# Fitting a minibinder to a cellobiose-specific IIA protein

The target is the cellobiose-specific IIA component of a phosphotransferase system, a bacterial sugar uptake pathway, from Bacillota. The site runs along its helices, mixing methionines and leucines with histidines and charged residues. The binder has 72 residues, arranged as two helices joined by a loop.

Target sequence: MEFEMIIMNLLNYSGEARSYSMEAIQFAKDGEVEKAKKSIEEAEQKISLAHKFQTSLIHSEAQGEKLSISLLLIHAEDHLMNAITIKDMATEFVDLYVRMSKISNGGC

Starting binder: SRRELRRFLAQLKALKAQNQSGQAKGKVHLELAKRRGMSEKLIRAYENEIRQLKAEEKIAEELIEVVREMMQ

The predicted pose of the binder on its target:
């Protein structure tokens, strides 16, 4: 698997996960709880896809293949880690909004 | 609860800082990618990432203010 293609896929899938996470936050603000939950599921799927490329890189190194470690690859991996954090944040916000909605409805 | 709102506020501030750091790192890596002659597709991906991080920072700022108002 070409080095540039690995970077491209890490960036693209991580970016998609971040977009879905931000959509979930917006849906929650608009009261669209089910759409918010669906967007979180999409973010998780994109993170899983990005992880496959990260795993592919790890396997190549374990088999003794020398890959040029570069700031570009480190950045792409850092972007994936940040996308996971943002997805977790969006999940917490959705949960908060649902709980606040139940409190407003008399705390049942 | 007020405790939950304080925790969420701290998380939002961390997200904002993370996105600011990512923007600075992204600009360095975009320049590096250009100097190494990486493909236009990869350069565009870095440019899109930086724009996305700026947008996410703005959303985090808006959410910080929403949570602060809830705490008043």
């Amino acid at each position: 698997m070409e080095f540039e293609m690995i970077i491209m896929n890490l960036l693209n899938y991580s970016g998609e996960a971040r977009s879905y996470s931000m959509e979930a936050i917006q849906f929650a603000k608009d009261g669209e709880v089910e759409k918010a939950k669906k967007s979180i599921e999409e973010a998780e799927q994109k993170i899983s896809l990005a992880h496959k490329f990260q795993t592919s890189l790890i396997h190549s190194e374990a088999q003794g293949e020398k890959l040029s470690i570069s700031l570009l690859l480190i950045h792409a991996e850092d972007h994936l880690m940040n996308a996971i954090t943002i997805k977790d944040m969006a999940t917490e916000f959705v949960d908060l909004y649902v709980r606040m909605s139940k409190i407003s409805n008399g705390g049942c | 609860s007020r405790r939950e709102l304080r925790r969420f506020l701290a998380q939002l501030k961390a997200l904002k800082a993370q996105n600011q750091s990512g923007q600075a790192k992204g600009k360095v890596h975009l320049e590096l990618a250009k100097r190494r002659g990486m493909s236009e597709k990869l350069i565009r991906a870095y440019e899109n990432e930086i724009r996305q991080l700026k947008a996410e920072e703005k959303i985090a700022e808006e959410l910080i203010e929403v949570v602060r108002e809830m705490m008043q």

Every structure and binding effect here is a prediction model's presumably sensible guess, and none has been measured. Each trial alters the working design, the best binder so far. Changes always refer to the binder, and target residues are labelled as such.

## The middle of the site and the loop end

Trial 1: What does L32Q + Q52G do? Binder L32 rests on target L71 and L72, while binder Q52 lies against target G15 and R18, hydrogen bonding to the G15 backbone and S19.

Prediction: Binding is about level, and the working design stays. Both positions lose most of their contact, while binder E49 trades a hydrogen bond to target H75 for a salt bridge with target R18, which may compensate.

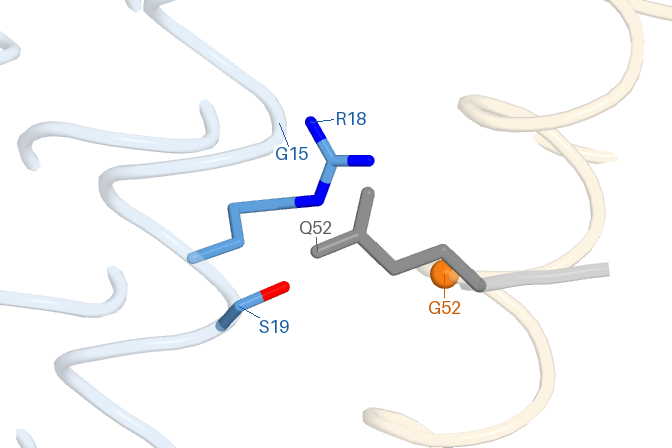
Q52G beside target G15, R18 and S19, with the old side chain gray, the new one orange and target residues blue. The close-ups each come from a single predicted structure, whose polar contacts are dashed; the text follows the consensus of the predictions, so the two can differ.

Trial 2: Does R36Q matter, where the arginine in helix 1 only grazes target S70 and L72?

Prediction: It makes little difference and is not kept. The glutamine has no lasting contact, suggesting a peripheral position.

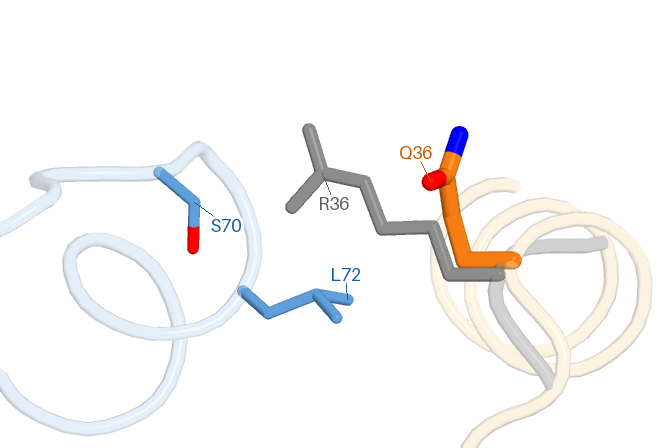
R36Q near target S70 and L72.

Trial 3: What about A45L, enlarging a helix 2 alanine that just reaches target M8, L11 and N12?

Prediction: The variant roughly ties with the working design, which stays. Leucine settles against target M8 and L11, but the added hydrophobic contact brings no clear return.

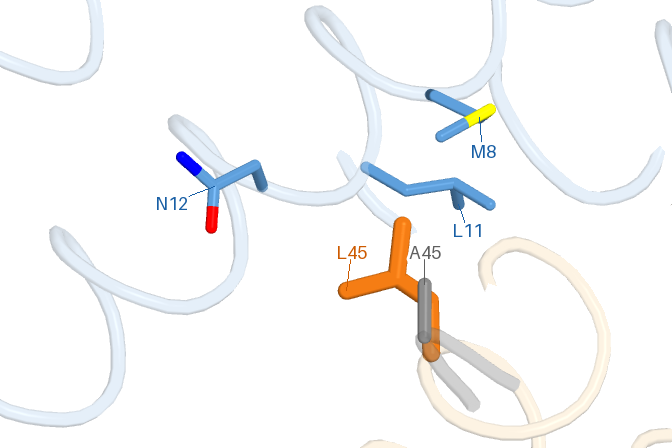
A45L with target M8, L11 and N12.

## Along the two helices

Trial 4: How does Q11R + Q18F fare? In helix 1, binder Q11 leans on target M89, and binder Q18 hydrogen bonds to target N82.

Prediction: Modelled binding is essentially unchanged, and neither change is kept. Arginine adds a salt bridge to target E92, while phenylalanine touches target N82 without the hydrogen bond. Gain and loss may cancel.

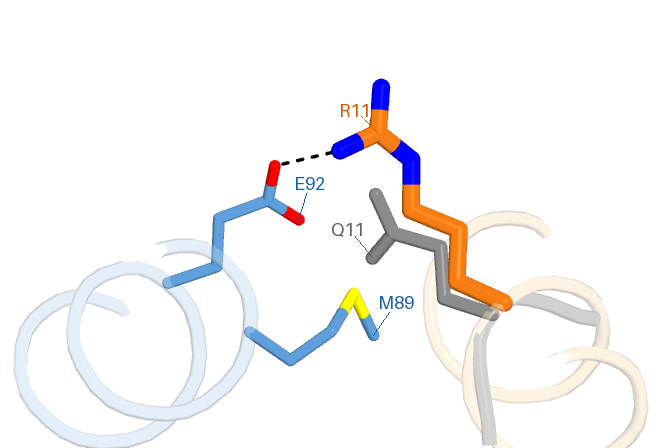
Q11R with target M89 and E92.

Trial 5: What follows from F8H + Y46L? Binder F8 sits against target M89, F93 and L96. Binder Y46 contacts target L11, L72 and H75 and hydrogen bonds to the L72 backbone.

Prediction: The pair far outperforms the working design in silico and replaces it. Histidine lies against target E92 and L96, and leucine against target L11 and L72. A polar ring may suit the nearby glutamate, and leucine may fit between the target's leucines more easily than tyrosine. Still, contacts are mostly lost, so they hardly explain so large a gain, and neither change can be credited alone.

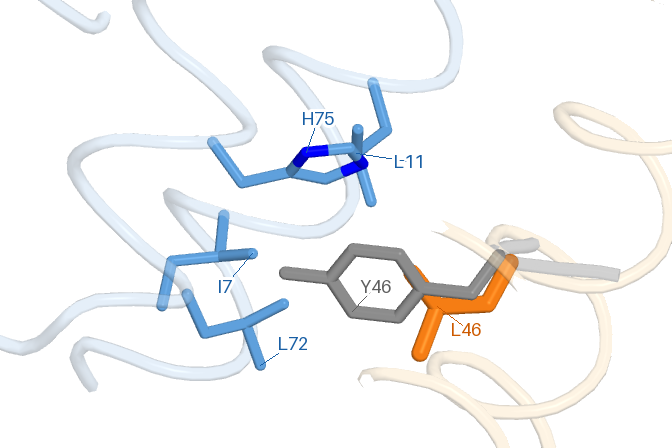
Y46L among target I7, L11, L72 and H75.

Trial 6: What does L46V + I59W do, with binder L46 on target L11 and L72, and binder I59 on target M22?

Prediction: It is expected to diminish binding sharply and is dropped. The binder can no longer be placed reliably. Valine is shorter and less suited to helices, and tryptophan may crowd the methionine; either could be responsible.

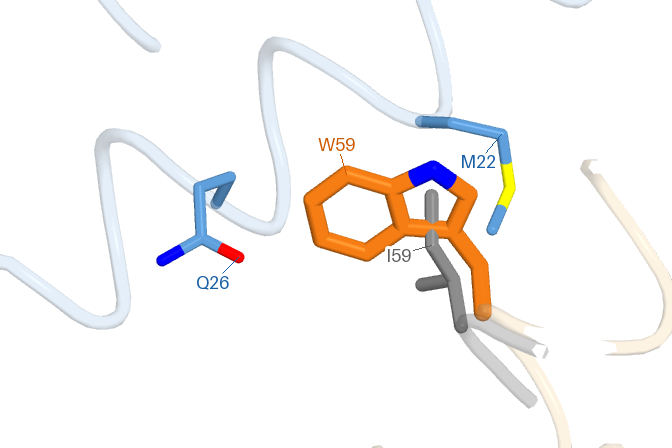
I59W near target M22 and Q26.

Trial 7: How about Q11L + H29W? Binder Q11 touches target M89, and binder H29 lies against target L71, L72 and H75.

Prediction: This pair underperforms in silico and is set aside. Leucine adds target F93 and tryptophan keeps the histidine's neighbors. However, binder R7 loses its salt bridge to target E92, and binder E49 its hydrogen bond to target H79, perhaps outweighing the new packing.

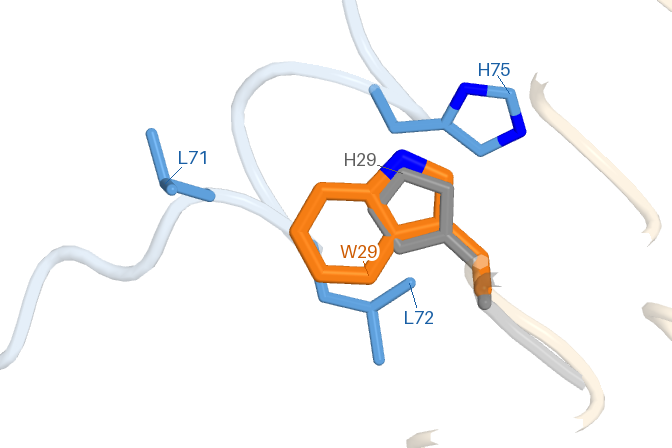
H29W with target L71, L72 and H75.

## The loop and its flanking helices

Trial 8: What comes of M38V + Q52N? The loop's M38 contacts target E4 and L72, while binder Q52 now only brushes target G15, R18 and S19.

Prediction: The changes are predicted to diminish binding and are not kept. Valine retains target E4 but misses L72, and asparagine grazes only target G15. Both side chains may simply be too short.

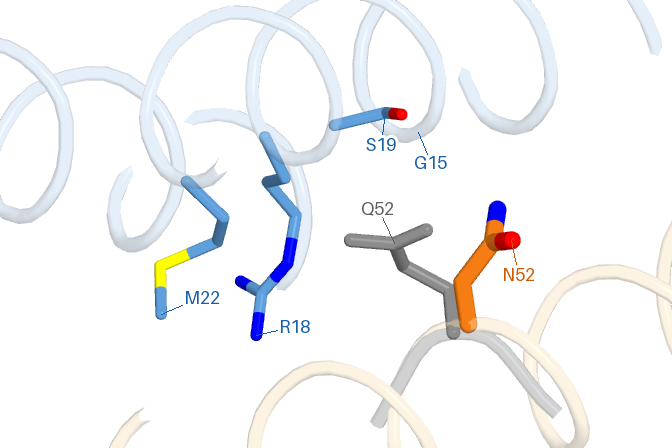
Q52N near target G15, R18, S19 and M22.

Trial 9: What does L46K do alone, replacing the leucine that meets target L11 and L72?

Prediction: It underperforms badly in silico, yields no dependable binding arrangement, and is discarded. The likely cost is burying a charge between hydrophobic side chains.

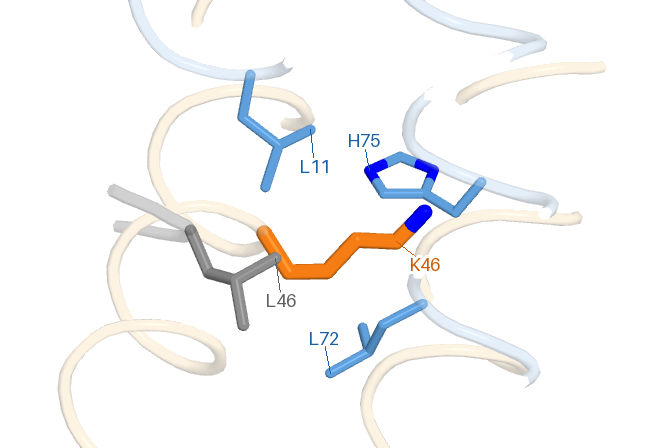
L46K with target L11, L72 and H75.

Trial 10: Does G26A + L32Q make a difference? Binder G26 skims target H75, and binder L32 by now has no stable target contact.

Prediction: The pair is predicted to boost binding and joins the working design. Neither position gains contact, though binder V67 now meets target F93. Alanine may steady helix 1 better than flexible glycine, and glutamine may suit an exposed spot, but the contacts leave the cause open.

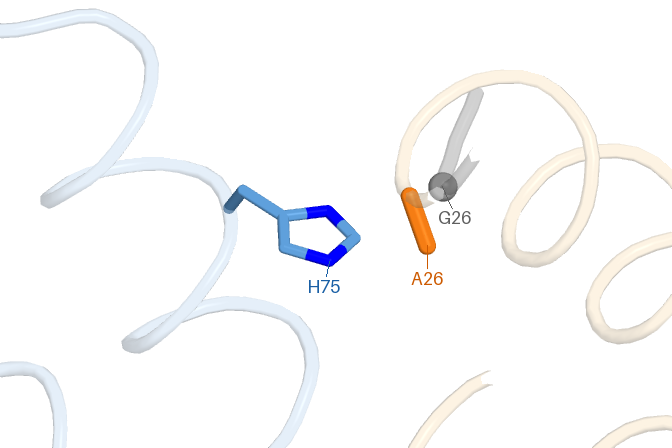
G26A beside target H75.

Trial 11: What happens with Q18H + L42E? Binder Q18 lightly touches target N82, and binder L42 nestles against target E4 and M8.

Prediction: Computed binding diminishes steeply, and the working design stands. No trustworthy complex emerges. A glutamate could lose hydrophobic packing and repel target E4, although the histidine may contribute too.

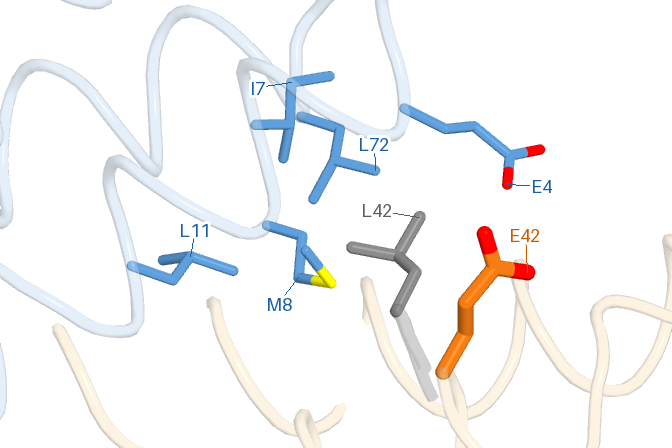
L42E, overlaid on the earlier design's pose, with target E4, I7, M8, L11 and L72.

## Around the target's charged side chains

Trial 12: How does A26Y + E56R fare? Binder A26 grazes target H75, while binder E56 lies against target R18 and M22 and forms a salt bridge with that arginine.

Prediction: It greatly underperforms in silico and is dropped, its placement on the target uncertain. Reversing the charge plausibly turns attraction to target R18 into repulsion, and tyrosine may also lack room.

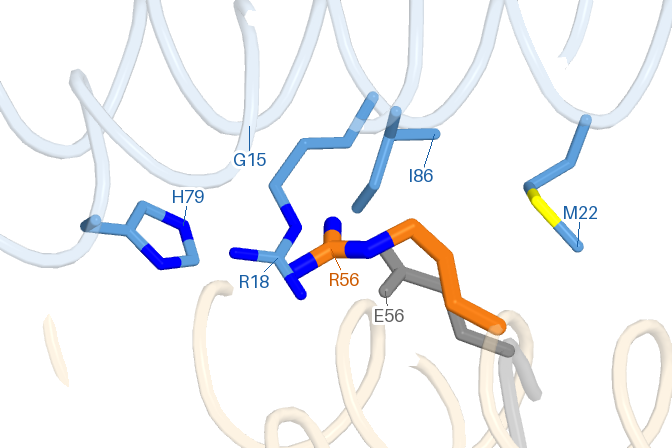
E56R, overlaid on the earlier design's pose, with target G15, R18, M22, H79 and I86.

Trial 13: What about V66D, late in helix 2, where valine just reaches target K29 and Y97?

Prediction: This change is predicted to boost binding and is carried forward. Aspartate forms a salt bridge with target K29, the likeliest source of the gain. Farther off, binder Q18 regains its hydrogen bond to target N82, and binder L42 its contact with target I7.

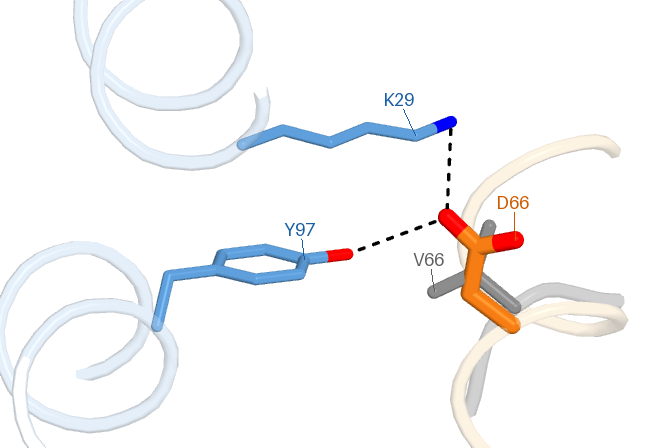
V66D with target K29 and Y97.

Trial 14: What does Q11L + E62H do? Binder Q11 now both rests on target M89 and hydrogen bonds to target E92, while binder E62 skims target Q26.

Prediction: The variant underperforms in silico and is not kept. Leucine holds target M89 but cannot make the hydrogen bond, and histidine finds no steady partner. Binder Q18 also loses its bond to target N82, so lost polar contacts may be the cause.

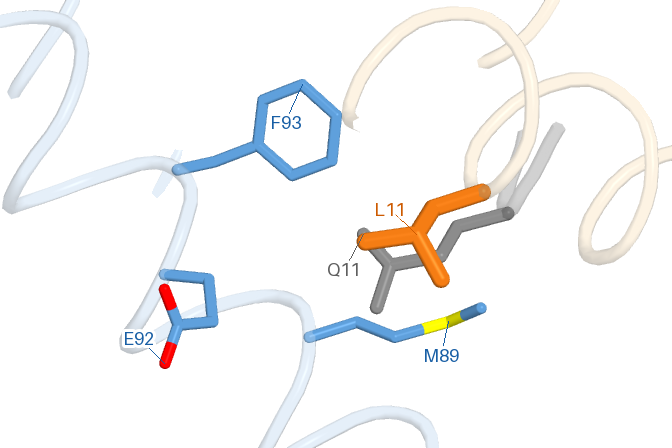
Q11L with target M89, E92 and F93.

Trial 15: And Q11V + K25V, replacing that same glutamine on target M89 and E92 along with a lysine that brushes target H75?

Prediction: Diminished binding is expected, so the working design stays. The valines keep the contact with target M89 and the light touch on target H75, but hydrogen bonds to target E92 and N82 disappear. Valine's poor fit in helices may add to the cost.

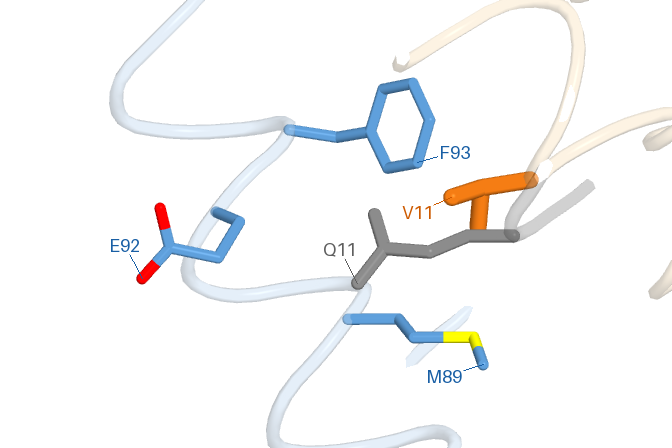
Q11V with target M89, E92 and F93.

Trial 16: What results from L53D + E62D? Binder L53 sits at the fringe of target R18 and H79, and binder E62 at the fringe of target Q26.

Prediction: The pair underperforms in silico and is left behind. Binder D53 gains a salt bridge to target R18, while binder D62 loses touch. The contacts do not explain the drop, though aspartates may destabilize helix 2.

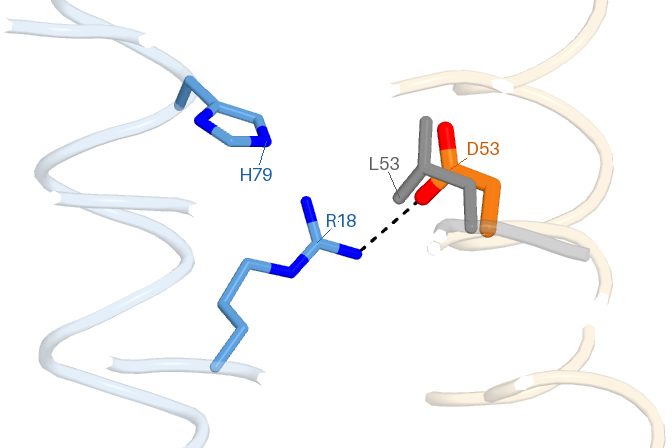
L53D near target R18 and H79.

Trial 17: How does Q11Y + E49S compare? Binder Q11 engages target M89 and E92, while binder E49 lies against target H75 and H79, hydrogen bonding to the former.

Prediction: These changes are predicted to diminish binding and are dropped. Tyrosine keeps only target M89, and serine scarcely reaches target H79. Both positions lose their hydrogen bonds, and either loss could matter.

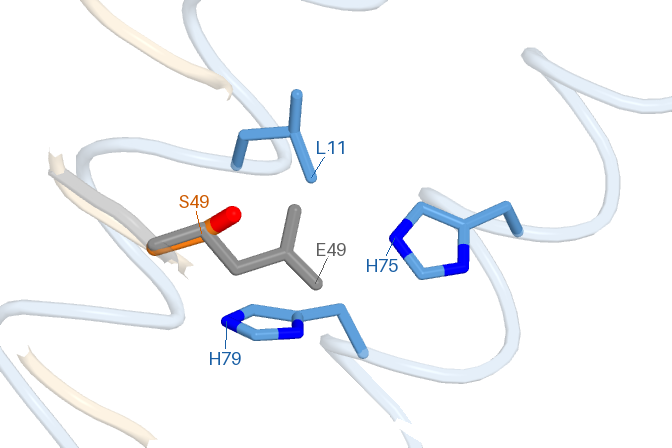
E49S with target L11, H75 and H79.

## The whole interface

The best design carries F8H + G26A + L32Q + Y46L + V66D. It far outperforms the starting binder in silico, and its interface is modelled with confidence.

Final binder: SRRELRRHLAQLKALKAQNQSGQAKAKVHLEQAKRRGMSEKLIRALENEIRQLKAEEKIAEELIEDVREMMQ

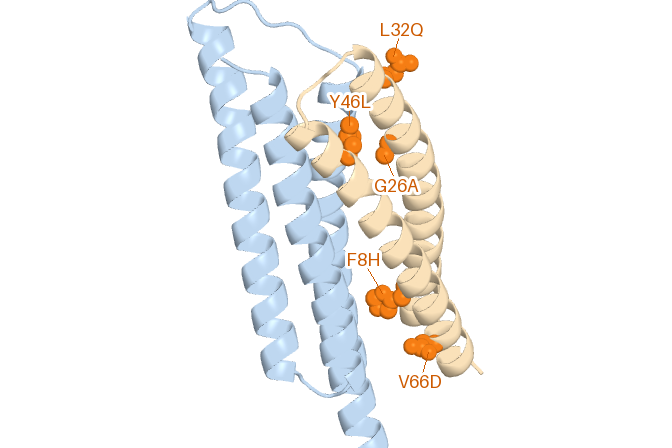
The final complex, with the target pale blue, the binder pale orange and side chains that differ from the start as orange spheres.

The predictions favor a binder with moderately sized hydrophobic side chains along the site. Binder L42 covers target I7 and M8, binder L46 meets target L11, and binder M38 reaches target L72. Farther along, binder L15, I59 and L63 rest on target I86, M22 and I25 respectively. Histidine at binder position 8 is favored together with leucine at 46, as is alanine at 26 with glutamine at 32.

Around that packing, the predictions favor matched polar partners: acidic binder E49, E56 and D66 facing target H75, R18 and K29, and binder Q11 and Q18 hydrogen bonding to target E92 and N82. Of these, only D66 was tested alone.

The clearest thing to avoid is lysine at binder position 46. Paired changes also argue against an acid at 42, a positive charge at 56, great bulk at 26 or 59, and hydrophobic replacements at 11. Extra packing or another salt bridge does not by itself ensure better predicted binding.